Student: Which surface does this nanobody cover on its target, the ribosomal protein L11 methyltransferase from Leeuwenhoekiella?

Target sequence: MLLLILPNAEVFKTLEARVAALLIPSEFKIDEALKAPILLDDGKELCGEAKINTYLDSLENFTKQWYACRCDMFP

Starting binder: EVQLLESGGGLVQAGDSLRLSCAASGRTDSRYPMGWFRQAPGKEREFVAAISWSGDNTYYADSVKGRFTISRDNAKNTVYLQMNSLKPEDTAIYYCAALRGSYYSYWSGTALVKYWGQGTQVTVSS

Tutor: It covers the target's stretch from Ala20 to Phe28, a helical face bearing Phe62, Trp66 and Tyr67, and the tail around Phe74. Numbering is sequential along each chain, with no antibody scheme. Every structure and binding outcome here is a prediction, with no measurement behind it.

Student: Will L99T let the binder engage the target more strongly?

Tutor: No, less strongly, by prediction. Leu99 in CDR3 only grazes target Pro25, as does threonine. The contacts leave the drop unexplained.

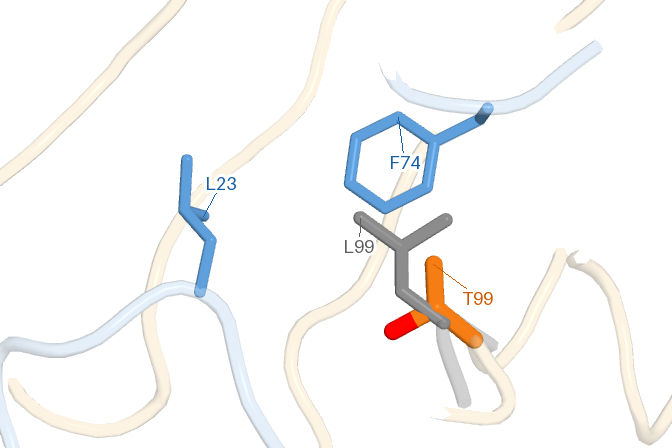
L99T near target Leu23 and Phe74, with the old side chain gray, the new one orange and target residues blue. Dashes in these pictures mark polar contacts in a single prediction; some don't hold up in repeat predictions, and the text doesn't count them.

Student: Characterise the outcome of R100K/S102N/A111M.

Tutor: Improved predicted binding, making this the reference, our best design so far. In CDR3, Ala111 had no steady contact, whereas methionine lies against target Trp66 and Tyr67. Binder positions 100 and 102 still just brush the target. A flexible hydrophobic chain plausibly suits those rings, though no edit is isolated.

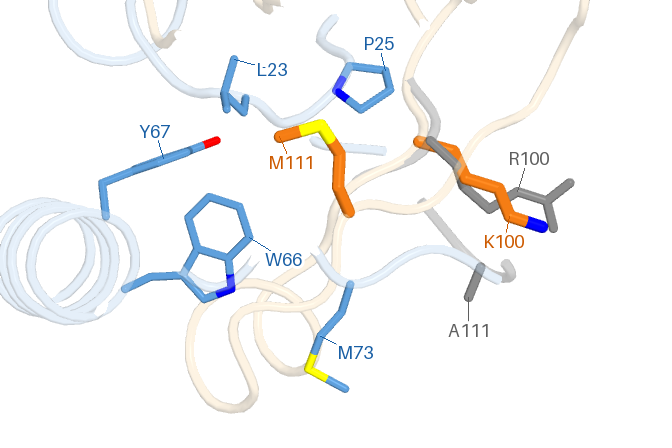
A111M and R100K near target Pro25, Trp66 and Tyr67, with the old binder laid onto the new pose.

Student: Rate L99V for affinity.

Tutor: Negative, most likely, in the model. Valine skims target Leu23 as well as Pro25, but binder Tyr59 loses target Thr63, and binder Tyr106 loses target Leu22 and Leu59. Both valine and threonine are short and branch near the backbone, so leucine may support the loop better.

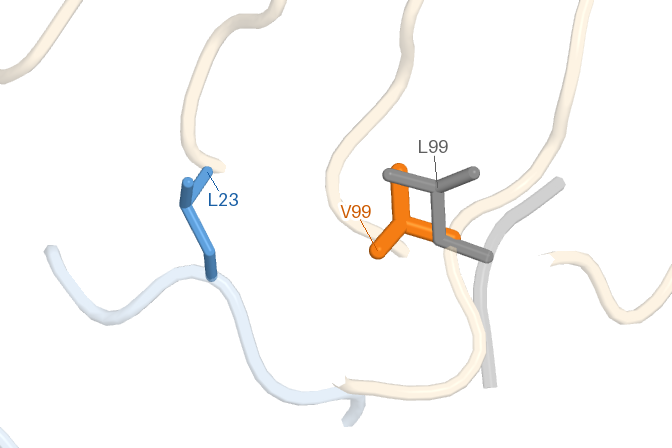
L99V beside target Leu23.

Student: Does the binder attach better after Y32F/W53L/Y106F?

Tutor: No, it is predicted to attach far less well, with no reliable placement. In the reference, CDR1's Tyr32 meets target Pro25, CDR2's Trp53 meets target Ala20, and CDR3's Tyr106 hydrogen-bonds to the target's Leu23 backbone amid hydrophobic neighbours. Losing either hydroxyl or the large tryptophan ring could be responsible.

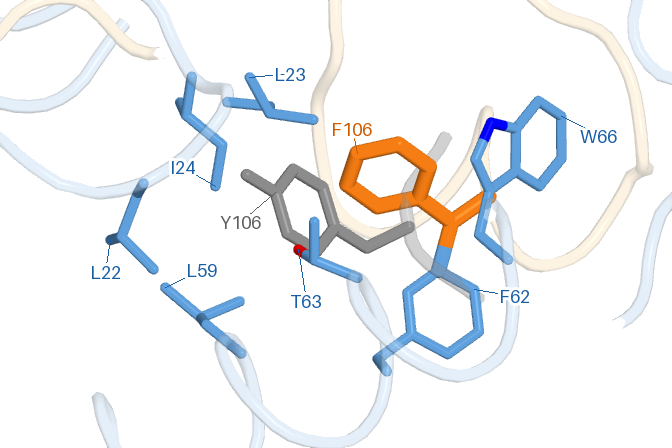
Y106F among target Leu22, Leu23, Ile24 and Phe62.

Student: Imagine the reference with only S30A. How does affinity compare?

Tutor: Higher predicted affinity, so Ala30 is carried forward. Ser30 in CDR1 touched target Met1 and hydrogen-bonded to target Glu27. Alanine keeps only Met1, and binder Asp29 now sits near the like-charged Glu27. The contacts don't explain the gain, but that hydrogen bond appears dispensable.

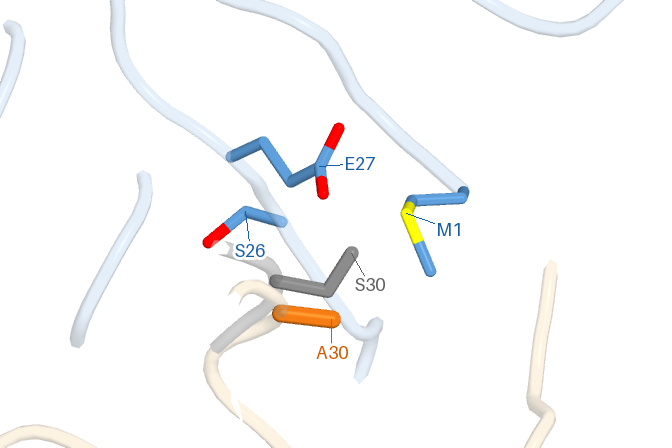
S30A beside target Met1, Ser26 and Glu27.

Student: Should I prioritize P33N/Y59V/K100N?

Tutor: No, predicted binding falls steeply, and the docking becomes uncertain. Pro33 in CDR1 rested on target Leu23, Ile24 and Pro25, and Tyr59 in CDR2 spanned target Leu23, Thr63 and Tyr67. Binder Lys100 hardly made contact. Polar asparagine at 33 and short valine at 59 may both cover this greasy patch poorly.

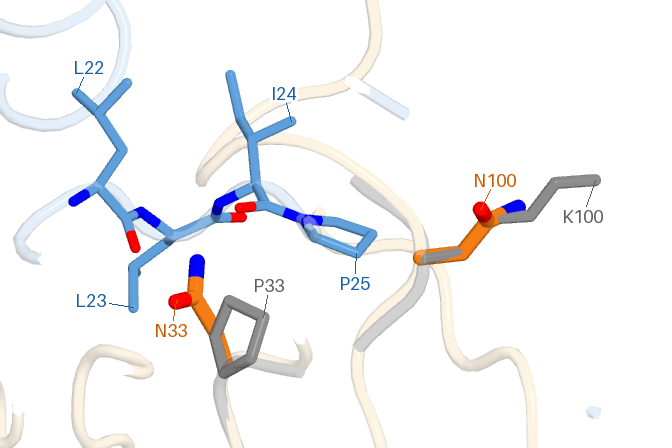
P33N and K100N near target Leu23 to Pro25, with the variant laid onto the reference pose.

Student: Will R31I/S54R/M111T strengthen the engagement?

Tutor: No, the model finds it much weaker and settles on no arrangement. Arg31 in CDR1 formed a salt bridge with target Glu16, which isoleucine cannot make. Ser54 in CDR2 hydrogen-bonded to the target's Ala20 backbone, where arginine may be too bulky. Threonine also has less reach toward target Trp66 than Met111 had.

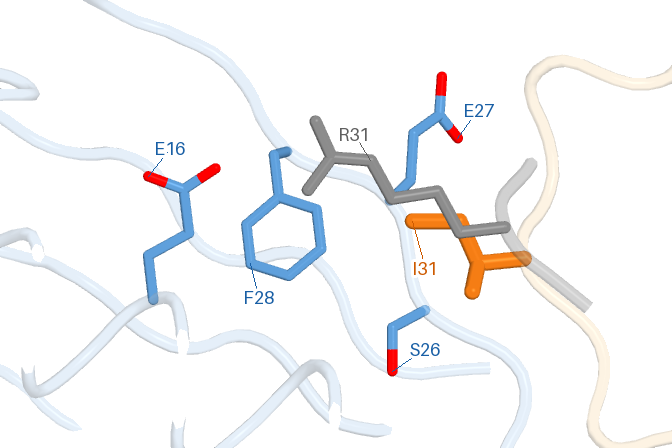
R31I near target Glu16, Ser26 and Phe28.

Student: How would you characterise Y59E/L99R/G109N?

Tutor: Severely impaired predicted binding, without a dependable pose. Glutamate brings charge to where binder Tyr59 covered target Leu23 and Tyr67, which is probably costly. Arginine charges another hydrophobic position, and asparagine may constrain CDR3 where Gly109 skirted target Trp66.

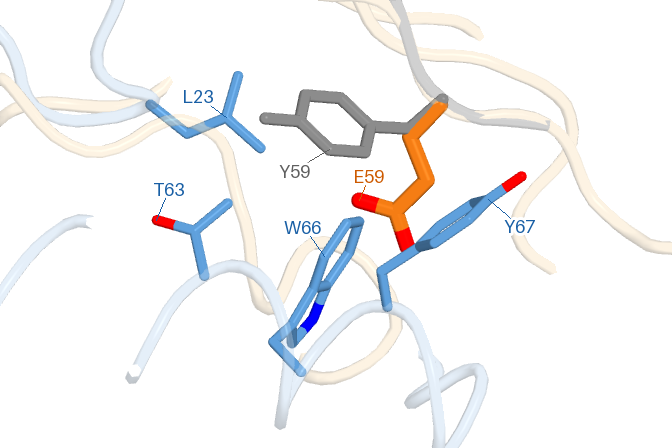
Y59E near target Leu23, Thr63 and Tyr67, with the variant laid onto the reference pose.

Student: How does A30Q/S52T/M111V rate?

Tutor: Most likely negative for predicted affinity. Gln30 adds target Glu27 to its Met1 contact, and Thr52 in CDR2 extends from target Ala21 to Leu22 and Leu23. However, Val111 meets target Phe74 instead of Trp66, and the binder's CDR3 tyrosines lose contact with target Phe62 and Trp66. Coverage of that aromatic face may matter more than the additions.

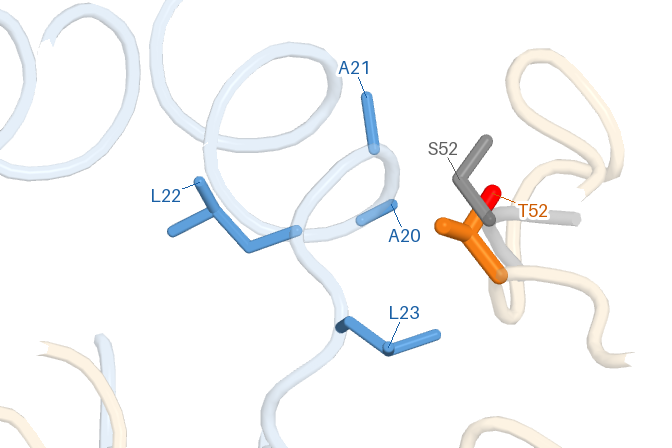
S52T beside target Ala20 to Leu23.

Student: Does A30M/R31H/S52K make it attach better?

Tutor: No, far less well in the prediction, which yields no trustworthy complex. Histidine is shorter than Arg31 and mostly neutral, a poor partner for target Glu16. The long methionine and lysine may also crowd target Met1 and Ala21, where small residues sat.

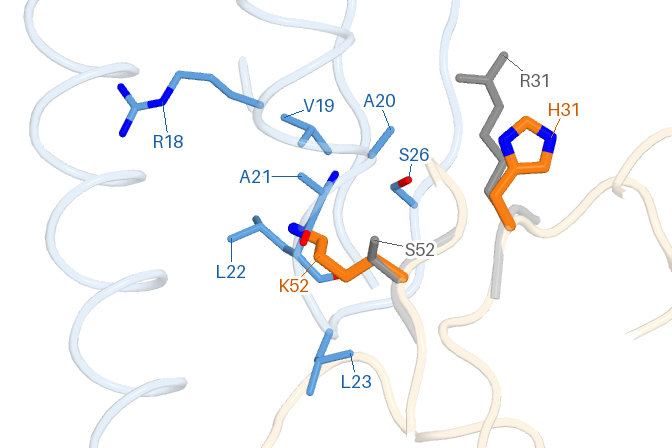
R31H and S52K near target Ala20, Ala21 and Ser26, with the variant laid onto the reference pose.

Student: Suppose only S54A/G101D/N102S differs from the reference. How does it compare?

Tutor: Lower computed affinity, with a shifted pose. Ala54 keeps the backbone bond to target Ala20 but lacks serine's hydroxyl bond. In CDR3, Asp101 and Ser102 gain hydrogen bonds to the backbones of target Met1 and Leu23, yet Asp101 approaches the like-charged target Asp42. Binder Tyr106 also leaves target Leu23 and Ile24. These costs seem to outweigh the new bonds.

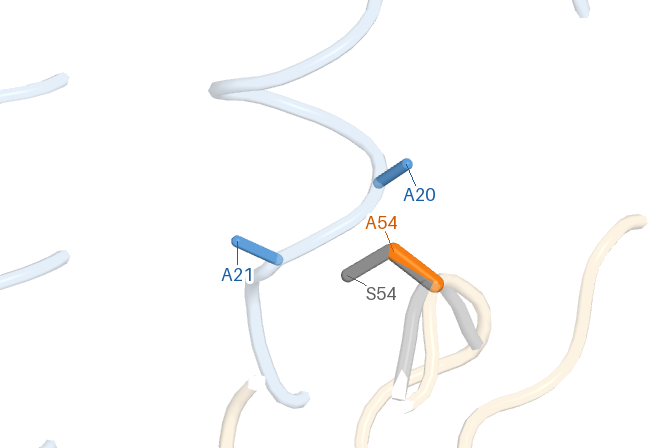
S54A beside target Ala20 and Ala21.

Student: Is W53Y/G101V/N102Y one to prioritize?

Tutor: No, predicted binding drops sharply. Tyr53 retains the backbone bond to target Ala20 but loses tryptophan's packing. Gly101 lay lightly along target Leu23 to Pro25, whereas valine meets target Trp66, and Tyr102 finds no steady partner. Binder Tyr106 again leaves target Leu23 and Ile24. Perhaps a side chain at 101 rearranges CDR3.

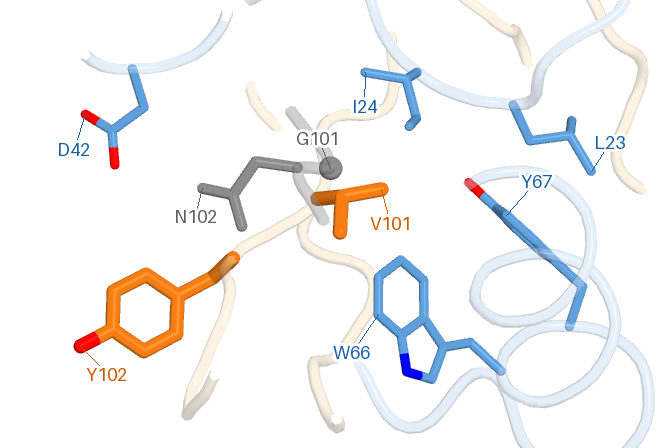
G101V and N102Y with target Leu23, Ile24 and Trp66.

Student: Will the binder engage more strongly with R31I/G101L/Y106D?

Tutor: No, far less strongly as modelled, and its position is unresolved. Isoleucine forfeits the salt bridge to target Glu16, and leucine adds bulk at 101. Aspartate puts a charge where Tyr106 lay among target Leu23, Ile24, Phe62 and Trp66. Any of these could contribute.

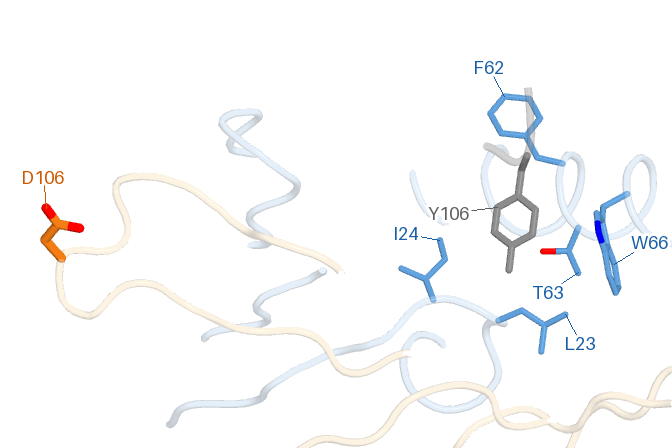
Y106D near target Leu23, Phe62 and Trp66, with the variant laid onto the reference pose.

Student: Characterise S52I/M111F/V113I.

Tutor: Greatly impaired binding is predicted, with no clear docking. Isoleucine may crowd target Ala21, and a rigid phenylalanine may fit target Trp66 less readily than methionine does. Val113 in CDR3 had no steady contact to lose.

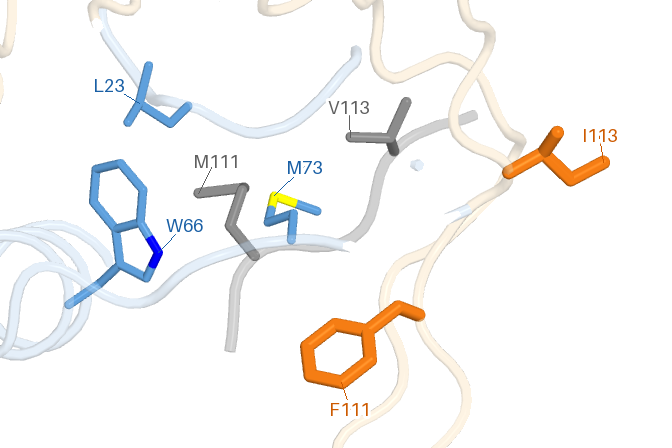
M111F and V113I near target Leu23, Trp66 and Met73, with the variant laid onto the reference pose.

Student: What rating does D29S/P33A/T110P get?

Tutor: Positive, most likely, by prediction, and it becomes the reference. In CDR1, Ser29 replaces a like-charge encounter with a hydrogen bond to target Glu27, while Ala33 keeps only target Leu23. In CDR3, Thr110 grazed target Trp66, whereas proline rests on target Met73. Binder Tyr103 moves from target Phe62 to Ile24 and Asp41, and binder Tyr106 releases target Leu23. Charge relief and new packing may both help, but the credit cannot be divided.

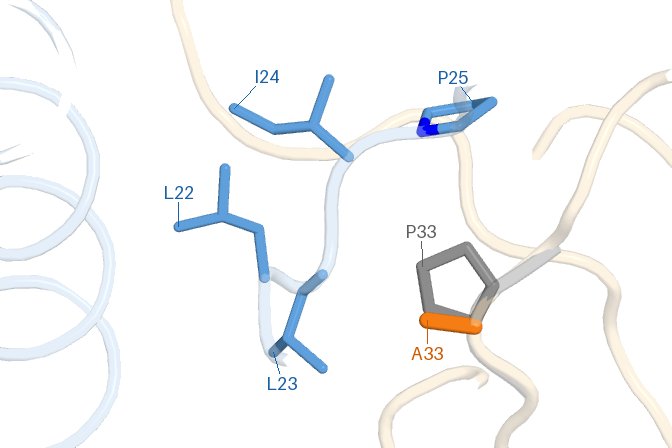
P33A beside target Leu22 to Pro25.

Student: Does it attach better with S52I/Y103V/M111F?

Tutor: No, it is expected to attach much less well, and no convincing pose emerges. Valine cannot reproduce Tyr103's hydrogen bond to target Asp41 and offers less surface to target Ile24. Still, S52I and M111F already appeared together in a steep loss, so Y103V need not be the cause.

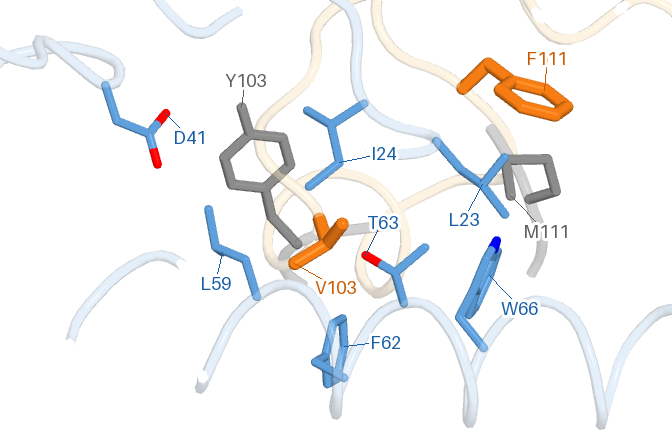
Y103V and M111F near target Ile24, Asp41 and Trp66.

Student: Which design is best overall?

Tutor: The one combining R100K/S102N/A111M, S30A and D29S/P33A/T110P. It is predicted to bind far better than the start, with a confidently modelled interface.

Final binder: EVQLLESGGGLVQAGDSLRLSCAASGRTSARYAMGWFRQAPGKEREFVAAISWSGDNTYYADSVKGRFTISRDNAKNTVYLQMNSLKPEDTAIYYCAALKGNYYSYWSGPMLVKYWGQGTQVTVSS

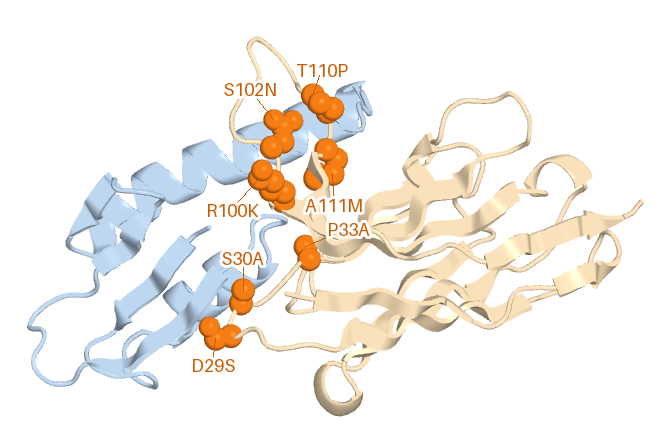
The final complex, with the target pale blue, the binder pale orange and side chains that differ from the start as orange spheres.

Student: What does this target want from a binder?

Tutor: The predictions favor hydrophobic cover: binder Tyr59 and Met111 over target Leu23, Trp66 and Tyr67, Pro110 on target Met73, and framework aromatics on target Phe74. They favor complementary partners for the target's acids: Arg31 for Glu16, Ser29 for Glu27 and Tyr103 for Asp41. Binder Trp53 and the small Ser52 and Ser54 suit target Ala20 and Ala21, with alanine at binder positions 30 and 33.

They disfavor shortening binder Leu99, adding bulk at 52, 54 or 101, placing charge on the hydrophobic patch, and bringing acids near the target's own. Only the preferences for Ala30 and Leu99 rest on single edits; the others are inferred from contacts and combined changes.